# Side-chain substitutions in a nanobody against a DUF4180 protein

The target is a DUF4180 domain-containing protein from Treponemataceae.

Target sequence: METREFNIQGIRILEILDEDLILNGPQDLLDIVSDYSIKRIVFRKEQITGDFFDLSTGLAGEILQKASNYKLYIGIVGDFENLESKSLRDFIWESNQTRQIVFKKTVKEVLRAFVK

Starting nanobody, numbered sequentially like the target: QVQLQESGGGLVQAGGSLRLSCAASGSTSSLFQMGWYRQAPGKLRELVAAIFRNGDTVYADSVKGRFTISRDNAKNTVYLQMNSLKAEDTAVYYCNAIRFTRDGVEFYWGQGTQVTVSS

The two are predicted to dock like this:
Amino acid sequence: METREFNIQGIRILEILDEDLILNGPQDLLDIVSDYSIKRIVFRKEQITGDFFDLSTGLAGEILQKASNYKLYIGIVGDFENLESKSLRDFIWESNQTRQIVFKKTVKEVLRAFVK
Amino acid sequence: QVQLQESGGGLVQAGGSLRLSCAASGSTSSLFQMGWYRQAPGKLRELVAAIFRNGDTVYADSVKGRFTISRDNAKNTVYLQMNSLKAEDTAVYYCNAIRFTRDGVEFYWGQGTQVTVSS
């Protein structure tokens, strides 16, 4: 799997570069964490199954449950401006207040959230 | 801390109805969402329905049109009205709540209540 690692002030962060990777569930997240021994992971929006962004599937909740339990930090890079679901917009806004699970336009913005 | 207590489960004939209740106590004013998950034997836990702080609701496709989630804010209680019950609805039903804090996302779970649908 193609990746890039950052080390910023001693904080290790893994960016997933593999364009063919799709995160389909919480086990996929845990497998990456175990394989790389890094707890801060950056994904692009296109590397996340669309079911994540449909709150009725419950998938976002299951992934965030694992992040909470294992103290993981997840950044998702993409365009989140024109989402039709108000509940999804509210979820993203609330999540961005945590610095643990963040949705940003750029990798740089995610890295900044993870190290503050 | 938030504690969740489910009630209302039981045995019901196919085509019947049940109403589940989940009372939340503790620091409940900042909950982002409350909802119901279920788990049948040998199956993964699945979302059934959720109600968000703004009042919006979501439902799993398998229960749309049959189940209704609602909330009484004065009692910090959510309800799941389950109509036209089917054998496939047999499961342990768990109440769930989500809160976002500066330290991350917090999840709260009830102990579960059994719903059994017989034919």

All structures and binding effects here were computed rather than measured, and may be mistaken.

1. Phe52Ile with Arg102Ile gave a poorer predicted binder than the starting nanobody, which served as the reference (the best design so far). In CDR2, Phe52 had rested against target Leu55 and Ser87, whereas isoleucine reached only Ser87. Position 102 in CDR3 stayed peripheral, and the salt bridge from framework Arg45 to target Glu62 disappeared. Neither substitution could be blamed individually.

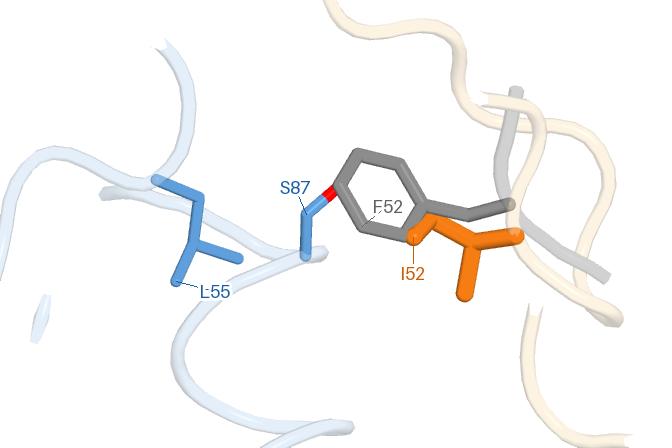
Phe52Ile near target Leu55 and Ser87, with the old side chain gray, the new one orange and target residues blue. Here and below, any dashes link polar atoms that lie close in one sampled model; the text counts only contacts that most of the models share.

2. Thr101Ser with Phe107Pro, both in CDR3, was predicted to diminish binding. Residue 101 only grazed target Thr98 in either form. Phe107 had covered the helical target residues Gly61, Leu64, Gln65 and Ser68, but proline kept just Gln65 and Ser68. Losing hydrophobic contact with Leu64, or constraining the backbone, may have been the cost.

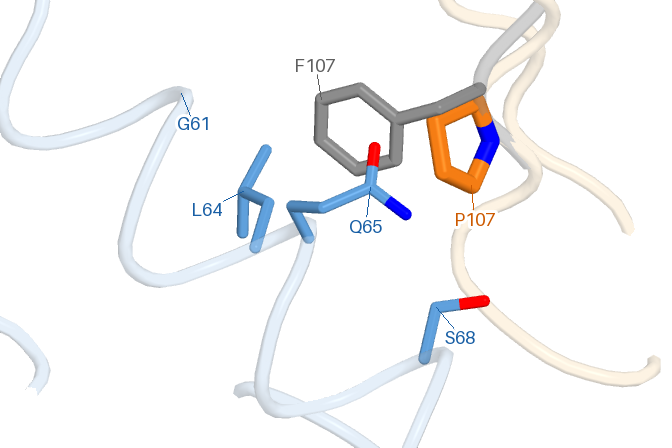
Phe107Pro beside target Gly61, Leu64, Gln65 and Ser68.

3. Asp56Val lowered computed binding. This CDR2 aspartate had formed a hydrogen bond with target Ser87, which valine merely brushed, and the bridge from Arg45 to target Glu62 was again absent. A branched, nonpolar side chain seemed ill suited to this polar part of the target.

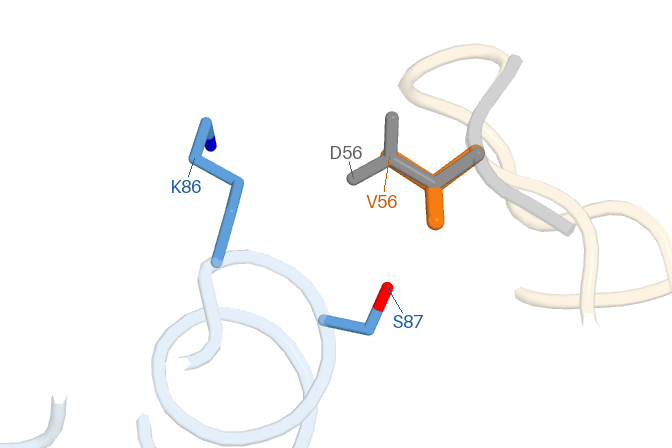
Asp56Val near target Lys86 and Ser87.

4. Phe100Val with Phe107Gly was predicted to be strongly deleterious. The mutant could not be placed reliably on the target. In the reference, Phe100 of CDR3 lay against target Leu64, Phe91, Glu94, Ser95 and Thr98, and Phe107 shared the contact with Leu64. Removing both rings probably stripped away too much hydrophobic surface.

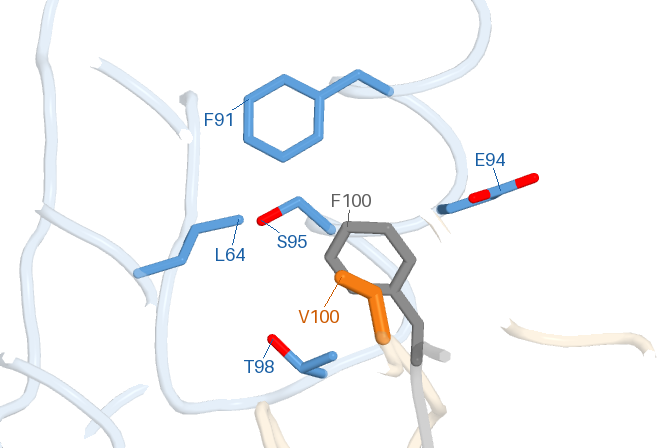
Phe100Val with target Leu64, Phe91, Glu94, Ser95 and Thr98.

5. With Phe32Arg, Asp56Asn, Arg102Gln and Phe107Leu together, computed binding fell sharply. No dependable binding geometry emerged. Phe32 of CDR1 had lain against target Asp90, Phe91 and Glu94. Arginine might suit the two acids but would replace an aromatic neighbor of Phe91 with a charge, a possible explanation that the accompanying substitutions left unproven.

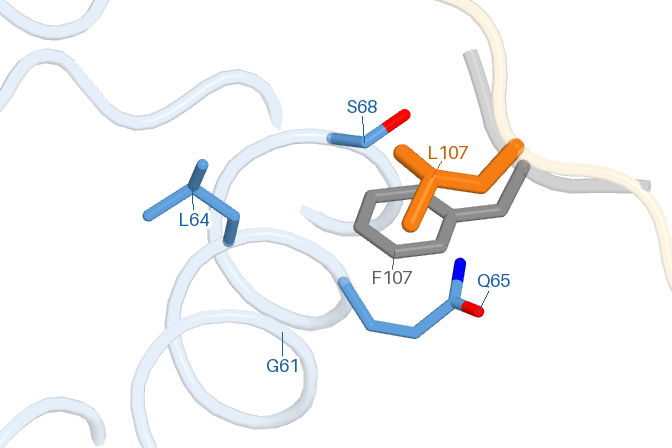
Phe107Leu, overlaid on the earlier design's pose, beside target Gly61, Leu64, Gln65 and Ser68.

6. Phe52Asn produced a much better predicted binder and became the reference. The asparagine gave up the ring's contacts with target Leu55 and Ser87 and only lightly touched Asp90. Nearby, binder Asp56 traded its hydrogen bond to Ser87 for close packing against target Lys86 and Ser87, including a salt bridge to the lysine. A small polar residue may have let CDR2 settle against this charged helix. The ring's contact with Leu55 was evidently dispensable.

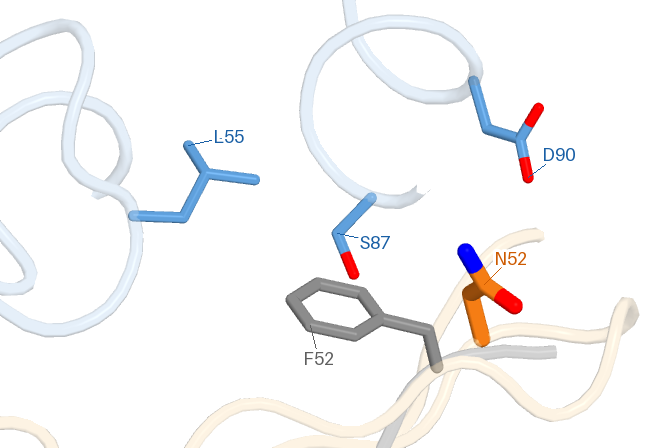
Phe52Asn among target Leu55, Ser87 and Asp90.

7. Combining Gln33Arg, Asn52Phe, Asp56Glu and Glu106Asp was predicted to diminish binding greatly. The complex was too uncertain for its contacts to be read. Binder Gln33 and Glu106 had made no steady contact with the target. Restoring Phe52 undid the preceding gain and was the likeliest contributor, although lengthening the acid that paired with target Lys86 may also have mattered.

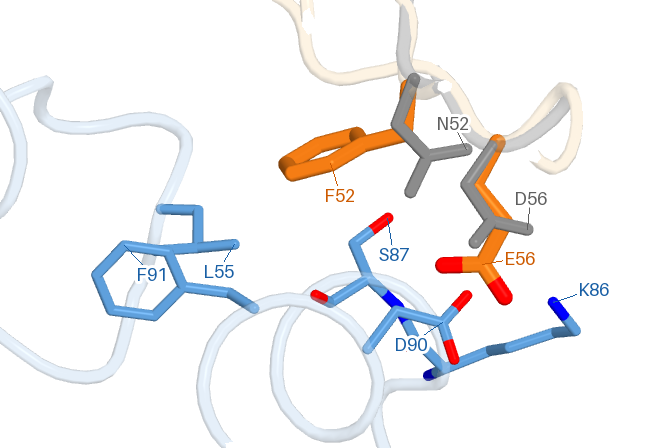
Asp56Glu and Asn52Phe, overlaid on the earlier design's pose, with target Leu55, Lys86, Ser87, Asp90 and Phe91.

8. Asn54Ser was predicted to be deleterious. Asn54 in CDR2 had formed a hydrogen bond with target Asp90, while serine made only glancing contact with Lys86 and Asp90. Serine can also donate a hydrogen bond, so its shorter reach was the probable shortcoming.

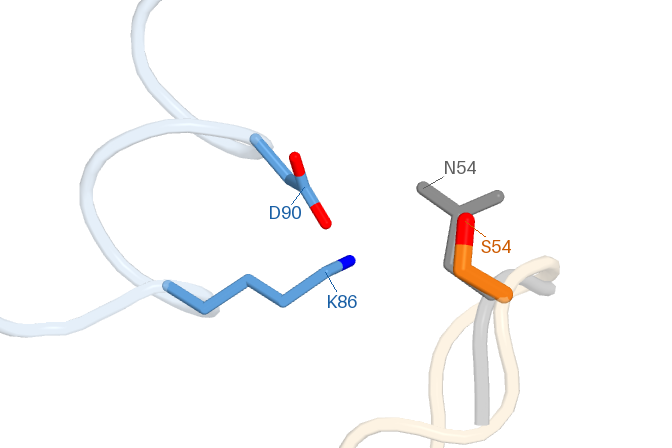
Asn54Ser near target Lys86 and Asp90.

9. Asn54Ala, Val58Ile, Thr101Ser and Asp103Lys together made a far poorer predicted binder. The model found no convincing placement for it. Alanine could not supply the side-chain hydrogen bond to target Asp90, consistent with the serine result. However, Val58 of CDR2 had been nestled against target Leu55 and Ser56, where extra bulk might also have interfered. The two CDR3 residues had been marginal contacts.

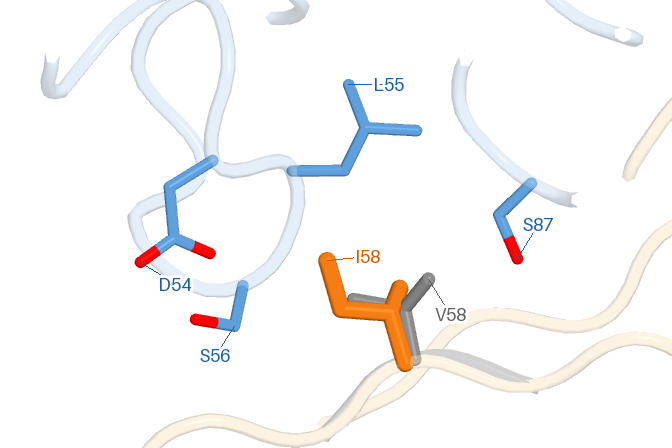
Val58Ile, overlaid on the earlier design's pose, with target Asp54, Leu55, Ser56 and Ser87.

10. Phe107Leu alone was predicted to be neutral, and the reference was retained. Leucine kept the contacts with target Leu64 and Gln65 but lost Ser68, while binder Ile98 came to rest against Leu64. An aliphatic side chain thus appeared sufficient here, making this substitution an unlikely sole cause of the loss in mutant 5.

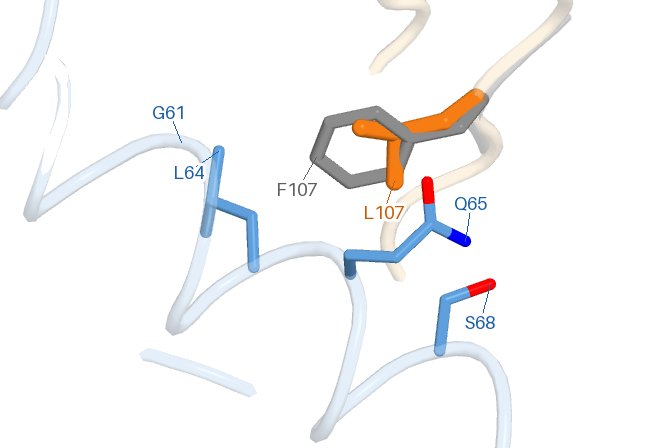
Phe107Leu beside target Gly61, Leu64, Gln65 and Ser68.

11. Computed binding dropped steeply with Asp56Ile. The salt bridge to target Lys86 was gone, and the nanobody adopted a different pose, with Ile56 loosely approaching target Ser68, Tyr73 and Gln100. As with valine, a branched hydrophobic side chain appeared incompatible with the polar surface around Lys86 and Ser87.

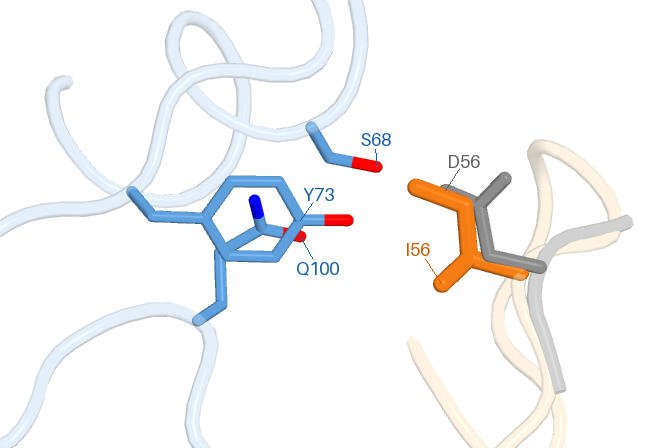
Asp56Ile, with the old binder overlaid on the new pose, near target Ser68, Tyr73 and Gln100.

12. Tyr59Phe left predicted binding essentially unchanged and was not adopted at this point. Both rings at this CDR2 position only skimmed target Ser56, suggesting that the hydroxyl contributed little to the interface.

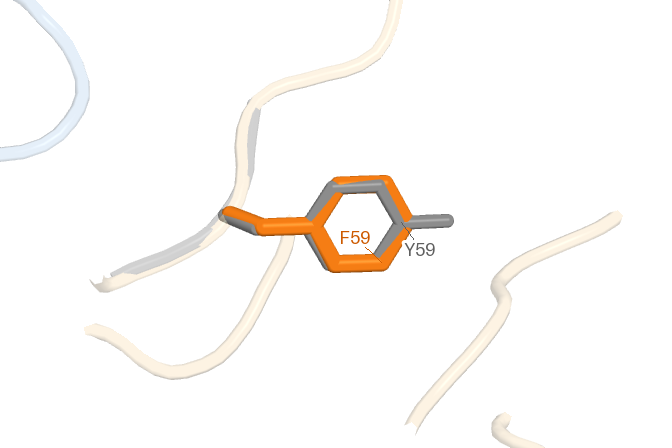
Tyr59Phe, with no target residue close enough to be drawn.

13. Asp56Gly with Phe107Ile was predicted to boost binding, and this mutant became the reference. Glycine surrendered the salt bridge to target Lys86 but also removed a negative charge close to target Asp90. Binder Asn52 now formed a hydrogen bond with Asp90, and Asn54 pressed against it. Ile107 retained target Leu64 and Gln65, much as leucine had. Relief of repulsion and crowding in CDR2 was a plausible explanation, although neither substitution was tested alone.

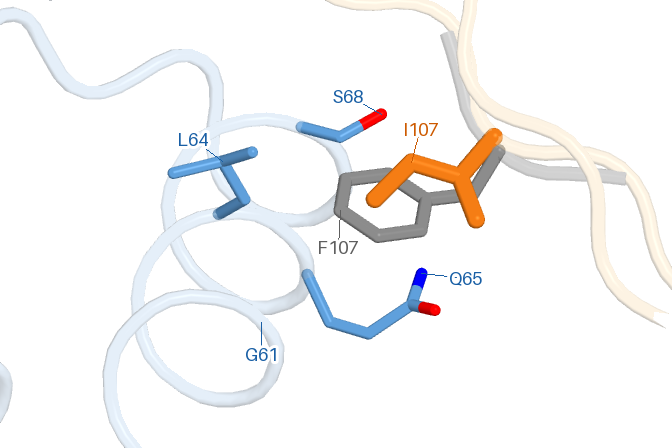
Phe107Ile beside target Gly61, Leu64, Gln65 and Ser68.

14. Computed binding went up with Tyr59Phe, Ile98Trp, Arg102Ser and Asp103Gly, and all were carried into the new reference. In CDR3, Ile98 had contacted target Leu64, whereas the larger tryptophan spanned Gly61, Leu64 and Phe91. Ser102 removed a positive charge near target Arg99, at the expense of a backbone hydrogen bond to it, and Gly103 gave up a salt bridge to the same arginine. Binder Asn54 gained a backbone hydrogen bond to target Lys86 and a hydrogen bond to Glu94. Fuller hydrophobic packing and less repulsion may have outweighed the losses, but only Tyr59Phe had been examined separately, with a neutral prediction.

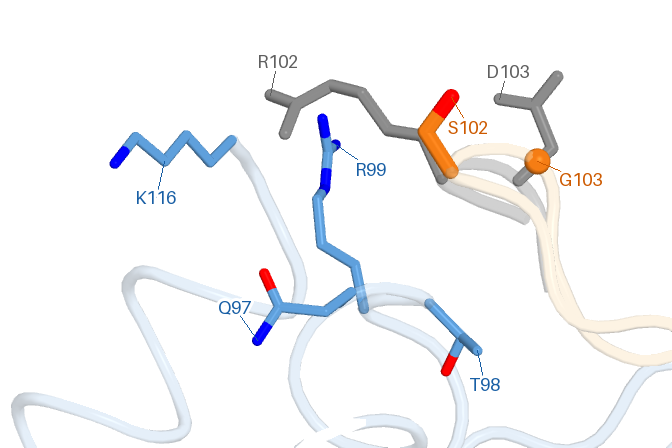
Arg102Ser and Asp103Gly with target Gln97, Thr98, Arg99 and Lys116.

15. Thr57Ile was predicted to be neutral, so the reference stood. Both residues at this CDR2 position made a backbone hydrogen bond to target Ser87. A main-chain interaction can survive a change of side chain, which probably explained the tolerance.

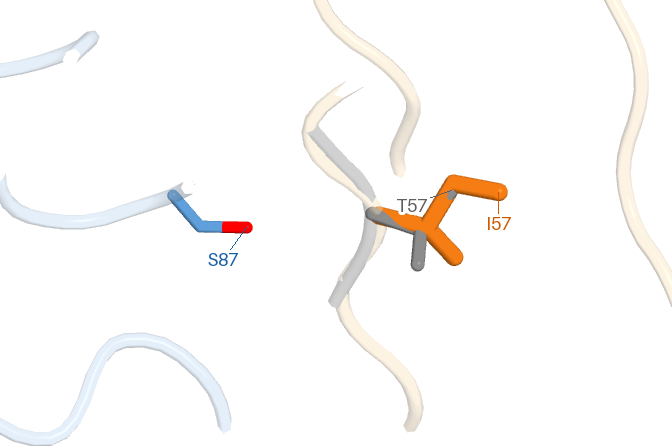
Thr57Ile beside target Ser87.

16. The combination of Val58Phe, Phe59Gln, Phe100Tyr and Ile107His was a much poorer predicted binder. The pose shifted. Tyr100 formed a hydrogen bond with target Ser95 but lost Leu64, Phe91 and Thr98, while His107 left Leu64 and only grazed Gln65. Phe58 added contact with target Ser87, Gln59 stayed peripheral, and binder Phe32 parted from target Phe91. Polar groups at 100 and 107 may have disrupted the hydrophobic center, though bulk at 58 could also have moved the nanobody.

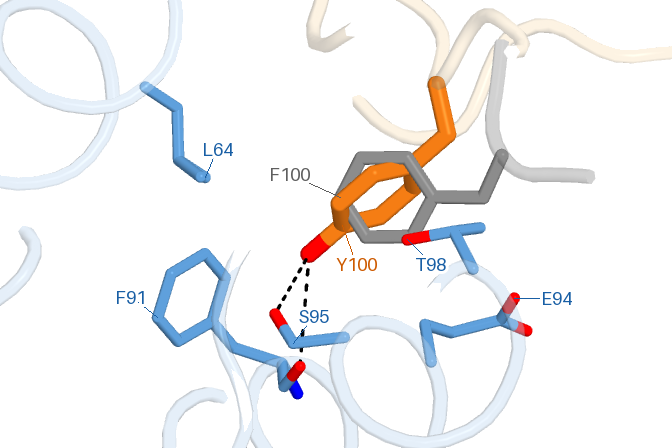
Phe100Tyr with target Leu64, Phe91, Glu94, Ser95 and Thr98.

17. Gly56Ser, Trp98Leu, Gly103Ser and Val105Leu were jointly predicted to be highly deleterious. No trustworthy complex was obtained. Leucine at 98 offered less surface to target Gly61, Leu64 and Phe91. Val105 of CDR3 had fitted against target Leu64 and Thr98, with backbone hydrogen bonds to Ser68 and Gln100 that a larger residue might disturb. Both glycines also lost conformational freedom, so the cause remained unresolved.

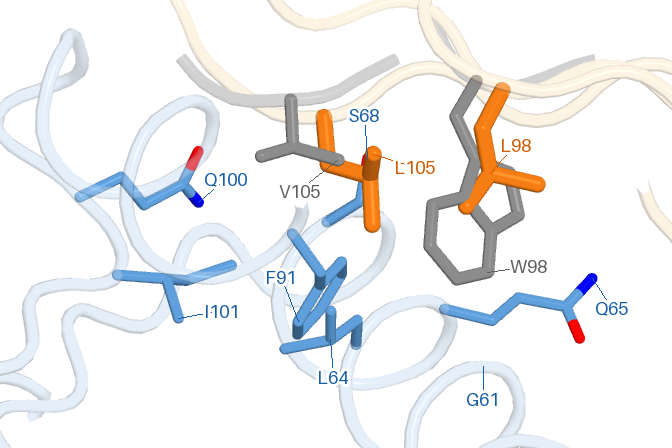
Val105Leu and Trp98Leu with target Gly61, Leu64, Gln65, Ser68, Phe91, Gln100 and Ile101.

The best design overall was mutant 14, a far better predicted binder than the starting nanobody, with a confidently modelled interface. It carried Phe52Asn, Asp56Gly, Tyr59Phe, Ile98Trp, Arg102Ser, Asp103Gly and Phe107Ile.

Final sequence: QVQLQESGGGLVQAGGSLRLSCAASGSTSSLFQMGWYRQAPGKLRELVAAINRNGGTVFADSVKGRFTISRDNAKNTVYLQMNSLKAEDTAVYYCNAWRFTSGGVEIYWGQGTQVTVSS

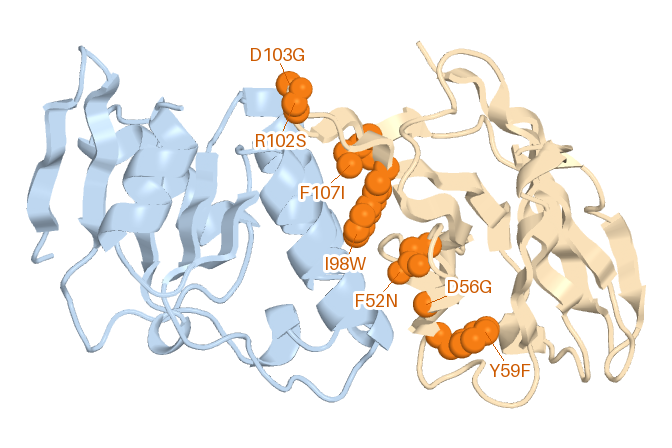
The final complex, with the target pale blue, the binder pale orange and side chains differing from the start shown as orange spheres.

The predictions favored hydrophobic coverage of target Leu64 and Phe91, supplied by binder Phe32, Trp98, Phe100, Val105 and a nonpolar residue at 107, where leucine served as well as phenylalanine. Around target Asp90 and Glu94, they favored polar partners: Asn52, Asn54 and the salt-bridging Arg53. Binder Leu47 and Val58 lay against target Ser56, and Trp109 formed a hydrogen bond with Gln65. Small residues at 56, 102 and 103 accompanied improvement, though only in combinations, while 57 and 59 tolerated the single substitutions tried.

The predictions argued against phenylalanine at 52, a shortened side chain at 54, and valine or isoleucine at 56. With less certainty, because several substitutions came together, they also disfavored shrinking the aromatic residues at 98 and 100 or placing polar groups against target Leu64 and Phe91.